# Nanobody design against a thioesterase domain-containing protein

The target was a thioesterase domain-containing protein from the bacterial candidate phyla.

Target sequence: MGEPALLHLKVRHYEVDSYGHVNHANYAHYFETARIEALEAVGLSLAEMQRQGYLIFAADLSIKYRSPAGVGETLEIITYIRDIRGARSLWVQEIREAGSRRVVATAEVTGAFMTETGRPVRAPQTFIEKLSALCVADAAAPGASHEPEIGGWRRWCLCRGRGLSGALRRMVA

Starting nanobody, numbered sequentially rather than by an antibody scheme: QVQLQESGGGLVQAGGSLRLSCAASGSVTENNSMGWYRQAPGKQREFVAISRRNLIRYAGSVKGRFTISRDNAKNTVYLQMNSLEPEDTAVYYCNVLKGPRDYWGQGTQVTVSA

Here is the predicted structure of the unmutated complex.
Amino acid sequence: MGEPALLHLKVRHYEVDSYGHVNHANYAHYFETARIEALEAVGLSLAEMQRQGYLIFAADLSIKYRSPAGVGETLEIITYIRDIRGARSLWVQEIREAGSRRVVATAEVTGAFMTETGRPVRAPQTFIEKLSALCVADAAAPGASHEPEIGGWRRWCLCRGRGLSGALRRMVA
Amino acid sequence: QVQLQESGGGLVQAGGSLRLSCAASGSVTENNSMGWYRQAPGKQREFVAISRRNLIRYAGSVKGRFTISRDNAKNTVYLQMNSLEPEDTAVYYCNVLKGPRDYWGQGTQVTVSA
Repeated sequence: MGEPALLHLKVRHYEVDSYGHVNHANYAHYFETARIEALEAVGLSLAEMQRQGYLIFAADLSIKYRSPAGVGETLEIITYIRDIRGARSLWVQEIREAGSRRVVATAEVTGAFMTETGRPVRAPQTFIEKLSALCVADAAAPGASHEPEIGGWRRWCLCRGRGLSGALRRMVA
Repeated sequence: QVQLQESGGGLVQAGGSLRLSCAASGSVTENNSMGWYRQAPGKQREFVAISRRNLIRYAGSVKGRFTISRDNAKNTVYLQMNSLEPEDTAVYYCNVLKGPRDYWGQGTQVTVSA
């Protein structure tokens, strides 16, 4: 079982708006940088995957803004994978202020593996093995809703072999 | 589940040294971040030091005076605090990040007298 990747960064002056708060668009940049560094940490840099004939794009991005961050604050971006199915991976990310651990923003990102010609493709097994270092089961087991939870946690990153059938709406690296 | 047990706090004169320990139980490994935070009376909790495998970071206010170290065989993290100042007086908390969840110890008091 894996653990989240961590990235620390200090908010720079040019990343904030006139209120002194990080501009909402820059959170997407923070989340993207953290995913790229997480991939590098497990040996799957974007360049390495491309050299092997694979691309990964962000198909969906959902961000929730919880509290503002300002210039000079140190942020910790926590990045992990909840599920990998077929060509898709579900990434979960959280930004906290490093000292207080106050939650600043959260994100869910659907990654999609593609060939260089833009066709969705299952991640190779070697990629899945490396990505498993980032796979973390969620606190709550999604399953039969309305039923009592038994046994606690479920392992989402081991559910492979079922492709997510669905149209990609966006592709963002 | 992660349970944390801190020890080593106490009263020390300015310029002195103290070593804190935190033993973690449960499924903590070298891949989990372990660290120290502190909270002085009337202030927000602040980051002190963090260790995860080869990654070590310190708050600027303690860099050069404090050293975090870790014994992975014992799942124990240490904080060696040298050249203590009255401003270091606080409750020191051990923290483990496992998955996305923080686990905290009960805290140990460090008091630095002038």

Nothing was measured here; every structure and every effect on binding was computed by a prediction model.

## CDR3 and CDR1

Step 1 introduced L97F, and the predicted effect was strongly negative. In the parent sequence, Leu97 of CDR3 rested against the target's Leu6 and Ile78, a hydrophobic patch formed by strand residues. With phenylalanine there, the model could not place the nanobody reliably. The rigid ring may have been too bulky for a site that suited an aliphatic side chain.

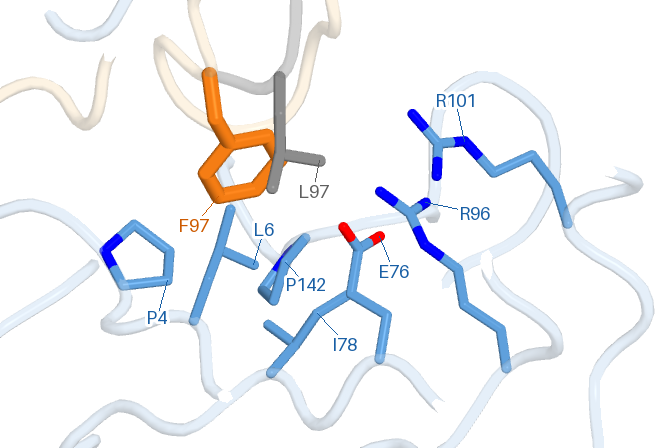
L97F, with the old side chain in gray, the new one in orange and target residues, including Leu6 and Ile78, in blue. These views use one predicted model apiece and draw its polar contacts as dashes; the description keeps to bonds found in a majority of the models.

Step 2, T29S, left predicted binding essentially unchanged. Neither threonine nor serine at this CDR1 position kept up any contact with the target, so the lost methyl group probably had little to do at the interface. The parent sequence was retained.

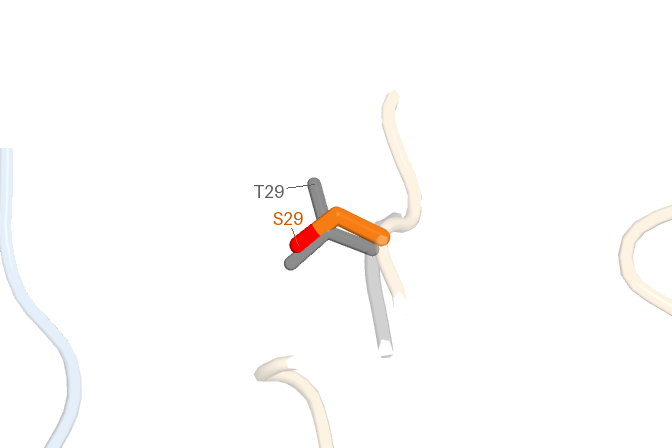
T29S, with no target residue near enough to be drawn.

In step 3, L97Y was expected to reduce affinity sharply. Where leucine had fitted against target Leu6 and Ile78, tyrosine gave no dependable binding mode. A hydroxyl group did not rescue the aromatic ring, which again suggested a problem of size or shape.

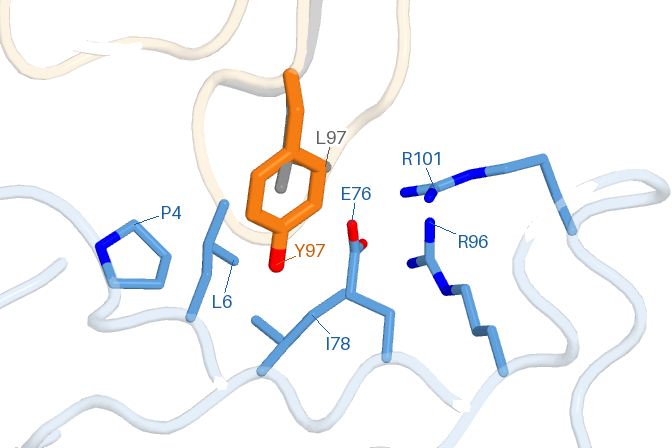
L97Y laid onto the parent's pose, near target Leu6, Glu76 and Ile78.

Step 4 tried G99T, which made the nanobody much less likely to bind, by the model. The binder's Gly99 had formed a backbone hydrogen bond to target Glu3, and the variant could not be docked with confidence. Glycine allows backbone angles that a β-branched residue resists, so threonine may have distorted this part of CDR3.

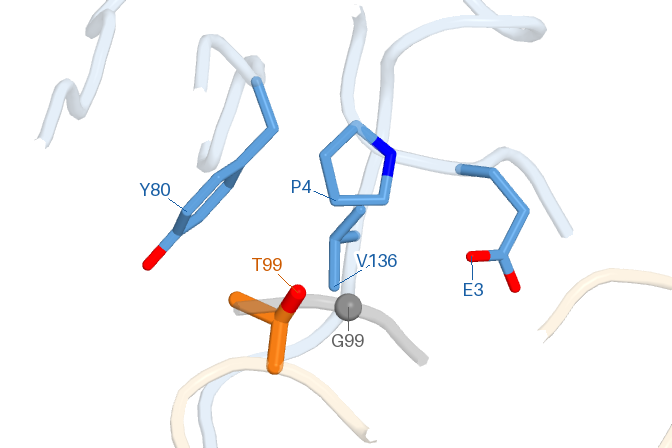
G99T beside target Glu3, Pro4, Tyr80 and Val136.

L97D, in step 5, was predicted to weaken binding greatly. No trustworthy complex emerged. Aspartate is close to leucine in size, but a carboxylate is costly to bury against side chains such as the target's Leu6 and Ile78. The position appeared to need hydrophobic character as well as a suitable shape.

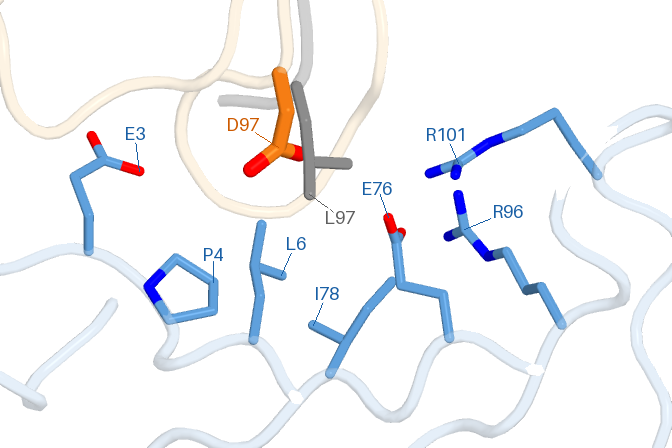
L97D laid onto the parent's pose, with target Leu6, Glu76, Ile78 and Arg96.

Step 6 combined N32Q+L97P, with a strongly negative predicted effect. In the parent sequence, Asn32 lay against target Glu3 and hydrogen-bonded to it, while Leu97 covered the hydrophobic patch. The variant had no reliable placement. Glutamine may have been too long for that bond, or proline may have bent CDR3, but the effects could not be separated. The starting design remained the parent sequence.

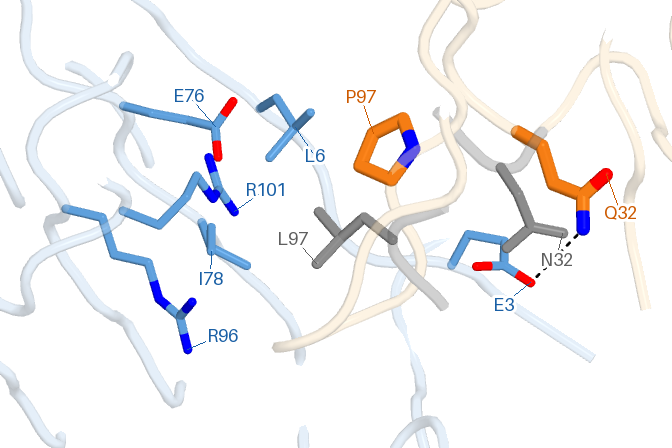
N32Q+L97P, with target Glu3, Leu6 and Ile78.

## Binder position 57 and target His8

Step 7 made the change R57H, which was expected to reduce affinity. Arg57 of CDR2 had leaned on target His8, whereas histidine held no lasting contact. The binder's Ile50 came against His8, but the backbone hydrogen bond from its Pro100 to target Arg96 disappeared. The losses apparently outweighed the gain.

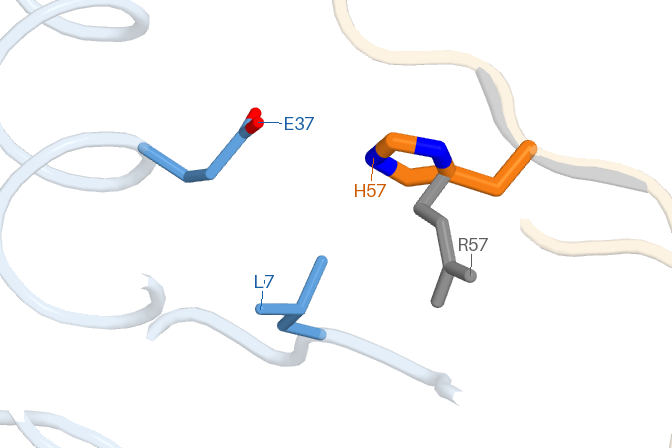
R57H, with the parent laid onto the new pose, near target Leu7 and Glu37.

Step 8 made the change R57S, which was predicted to strengthen binding greatly. Serine kept the contact with target His8 and added a hydrogen bond to it. The binder's Phe47 and Ile50 also closed onto His8, and Phe47 reached target Ala98. A small polar residue plausibly let this face of the nanobody come closer than arginine or histidine had allowed. R57S was carried into the parent sequence.

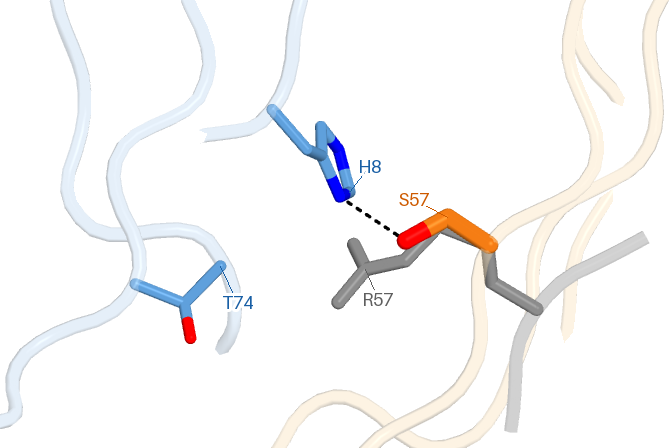
R57S with target His8 and Thr74.

In step 9, S57L+K98T made binding far less likely, by the model. The nanobody took a different pose, in which Leu57 sat against target Ala5 and Leu134 instead of His8. The salt bridge from binder Lys98 to target Glu3 was gone, and threonine found no stable partner. Leucine cannot supply serine's hydrogen bond and may have favored a more hydrophobic site, although this step alone did not isolate either change.

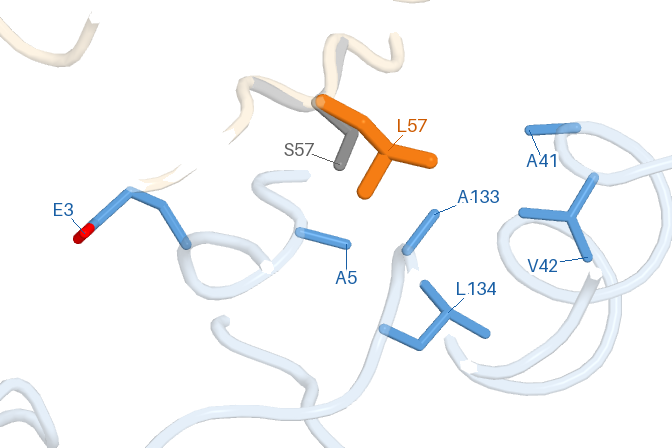
S57L, with the parent laid onto the new pose, near target Ala5, Ala133 and Leu134.

Step 10 paired S57T+K98R, and the predicted effect was strongly negative. Thr57 only grazed target His8, Arg98 only grazed target Glu3, and the binder's Phe47 came away from His8. Both changes preserved the chemical class, yet neither the hydrogen bond nor the salt bridge survived, suggesting that geometry mattered at one or both positions. The parent sequence kept Ser57 and Lys98.

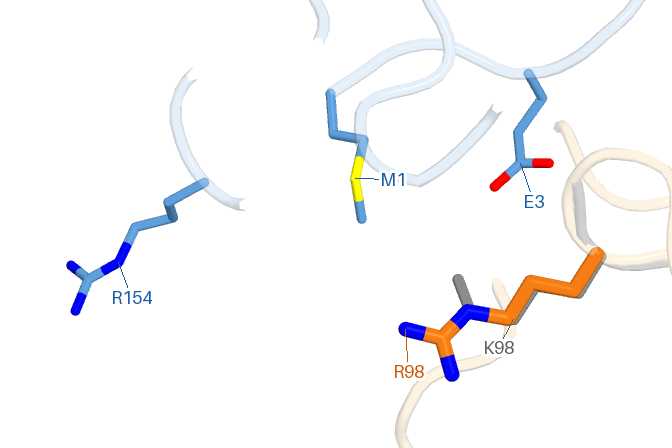
K98R with target Met1, Glu3 and Arg154.

## CDR2 and the target's N-terminal strand

Step 11, R52P+L55K, was expected to enhance affinity. Arg52 had hydrogen-bonded to the backbone of target Pro4, and Leu55 had lain against target Leu6. Neither replacement made a persistent contact, but the pose shifted. Binder Ser33 met target Leu6, while framework Tyr37 gained a hydrogen bond to target Glu76 and a contact with target Ala98.

The shift also removed hydrogen bonds from binder Arg45, Ser57 and Pro100 to target Ser100, His8 and Arg96, respectively. The benefit may have come from the new seating as a whole, and neither change could be credited alone. Both joined R57S in the parent sequence.

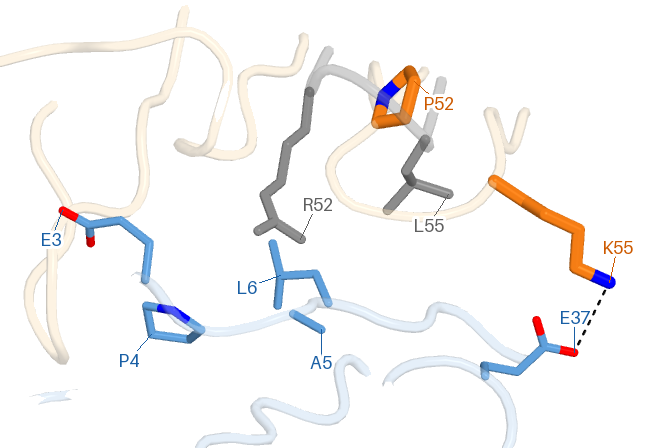
R52P+L55K near target Pro4, Ala5, Leu6 and Glu37.

Step 12, I50F+K55P, was predicted to weaken binding severely. Phe50 touched target Leu6 and His8 just as isoleucine had, and Pro55 merely brushed target Glu37, where lysine had held no regular contact. Binder Arg53 lost its contact with target Ala5. These modest differences did not explain so large a drop, and the pair was discarded.

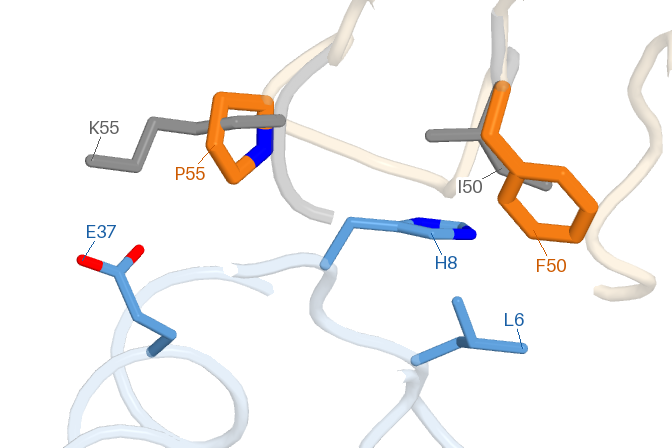
I50F+K55P with target Leu6, His8 and Glu37.

## The binder loops around target Arg101 and Glu3 to Leu6

With N95P in step 13, the nanobody became much less likely to bind, by the model. Asn95, at the base of CDR3, had hydrogen-bonded to target Arg101, and the variant yielded no convincing complex. Proline lacks both the side-chain amide and the backbone NH, so it may have disturbed the footing of the loop as well as removing that bond.

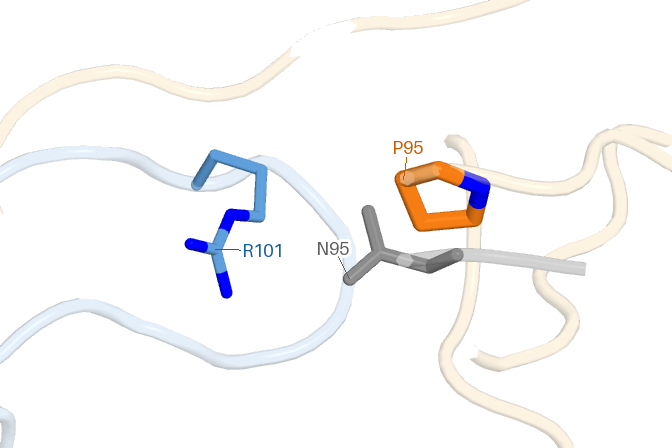
N95P beside target Arg101.

Step 14 tested K98T alone, and the predicted effect was neutral. The salt bridge to target Glu3 gave way to a glancing contact, and binder Arg53 left target Ala5. The bridge therefore seemed dispensable. This pointed to S57L as the likelier cause of the loss in step 9, although the parent sequence had since changed. Lys98 was retained.

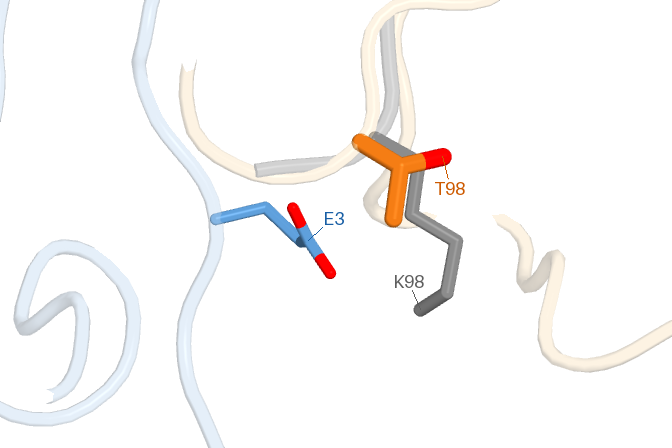
K98T beside target Glu3.

In step 15, R53L+L97F was expected to reduce affinity greatly. Arg53 had touched target Ala5 and Ala133 and hydrogen-bonded to the Ala133 backbone, and leucine kept none of this. Phe97 still reached target Pro4, Leu6 and Ile78, as Leu97 had. Losing the arginine was a plausible cause, but L97F had been damaging by itself in step 1 and could also have contributed.

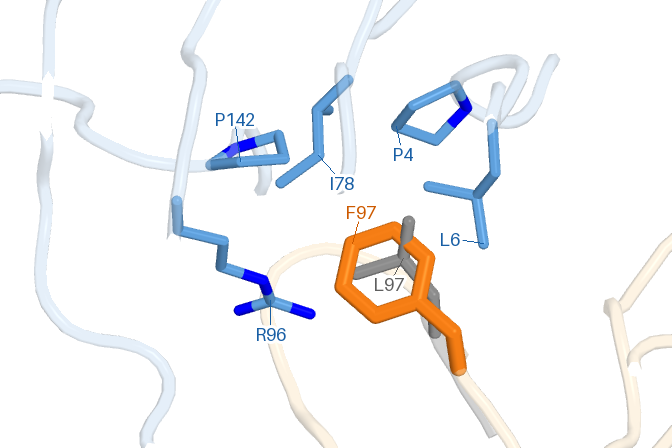
L97F with target Pro4, Leu6, Ile78 and Arg96.

The predicted effect of N32D, in step 16, was strongly negative. Asn32 had hydrogen-bonded to target Glu3, whereas aspartate put a negative charge next to that carboxylate. The two side chains are nearly the same shape, so trading a donor for a repelling charge was the likely cause. Binder Leu97 also lost touch with target Pro4, and relief of a like-charge approach between binder Arg45 and target Arg101 did not compensate.

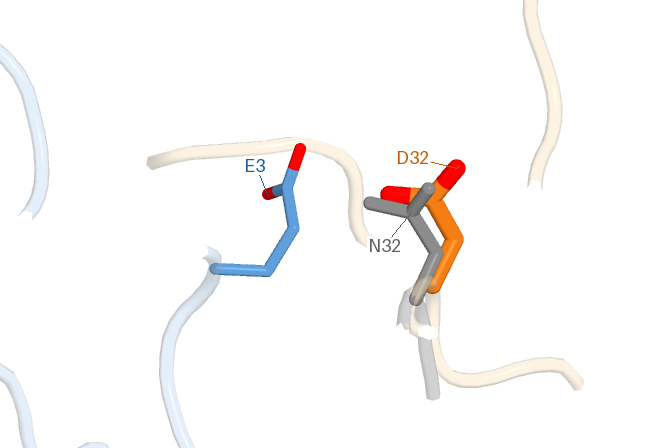
N32D beside target Glu3.

Step 17 introduced N54G+L97I and left expected affinity about where it was. Asn54 had only skimmed the target around Ala5, Leu6, Glu37, Ala38 and Ala41, and glycine skimmed Ala41 alone. Ile97 kept target Leu6 but not Pro4 or Ile78, and binder Asn31 left target Glu3. In this pairing at least, position 97 seemed to tolerate another aliphatic residue of leucine's size. Neither change was kept.

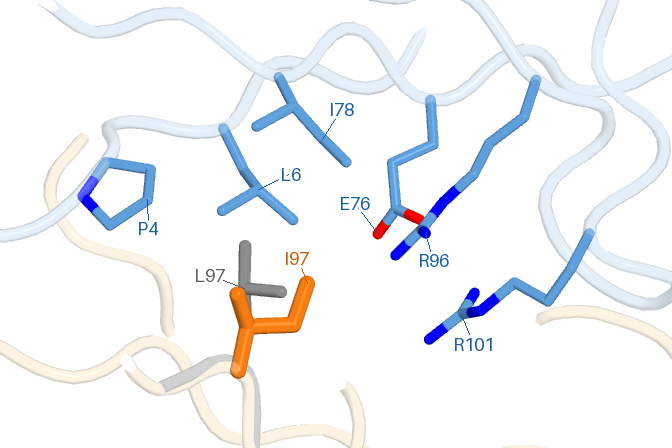
L97I with target Pro4, Leu6 and Ile78.

Step 18 introduced P52Q, which was predicted to strengthen binding. Proline had made no lasting contact, whereas glutamine hydrogen-bonded to the backbone of target Pro4 and Leu6. Its amide can both donate and accept, which suits an exposed stretch of main chain and probably outweighed the lost contact between binder Arg53 and target Ala5. The change was kept.

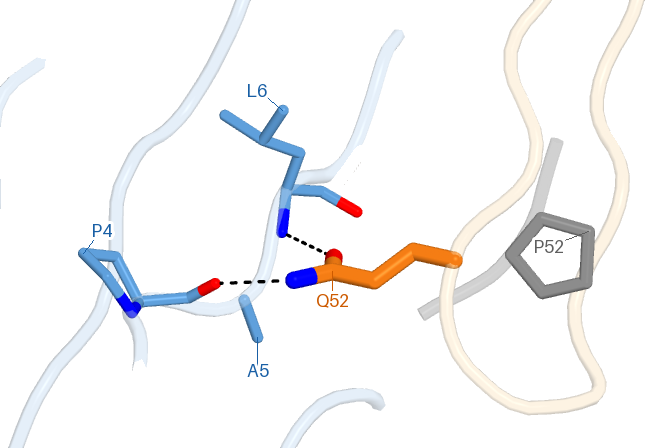
P52Q with target Pro4, Ala5 and Leu6.

## The whole interface

The best design came from step 18 and differed from the start by R52Q+L55K+R57S. It was far more likely to bind than the starting nanobody, by the model, and its interface was predicted with confidence.

Final sequence: QVQLQESGGGLVQAGGSLRLSCAASGSVTENNSMGWYRQAPGKQREFVAISQRNKISYAGSVKGRFTISRDNAKNTVYLQMNSLEPEDTAVYYCNVLKGPRDYWGQGTQVTVSA

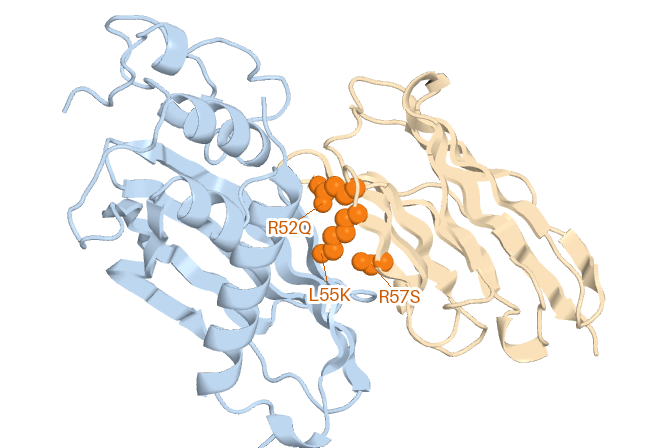
The final complex, with the target in pale blue, the binder in pale orange and the side chains that differ from the start as orange spheres.

The predictions favored a binder that covered the target's Leu6 and its neighbors with aliphatic side chains: Leu97 against target Pro4, Leu6 and Ile78, and Ile50 against target Leu6 and His8. At binder position 57 they favored serine, probably for its small size, since its hydrogen bond did not persist while Phe47 and Ile50 stayed against His8.

Around that patch, the favored side chains were polar. Neutral amides served at binder Asn32 for target Glu3, Gln52 for the target backbone and Asn95 for target Arg101. Binder Gly99 bonded to Glu3 through its own backbone, and Arg53 reached the backbone of target Glu3 and Ala133. The final model also joined binder Tyr37 to target Glu76 and Arg101, binder Lys55 to target Glu37, and binder Asp102 to target Arg96 and Arg101, though no step isolated their worth. The Lys98 salt bridge appeared to matter little.

The predictions disfavored aromatic or acidic residues at binder position 97, a negative charge at 32, histidine at 57, threonine at 99 and proline at 95. I50F, R53L and leucine or threonine at 57 also fared poorly, but only alongside other changes, so the case against each was less certain.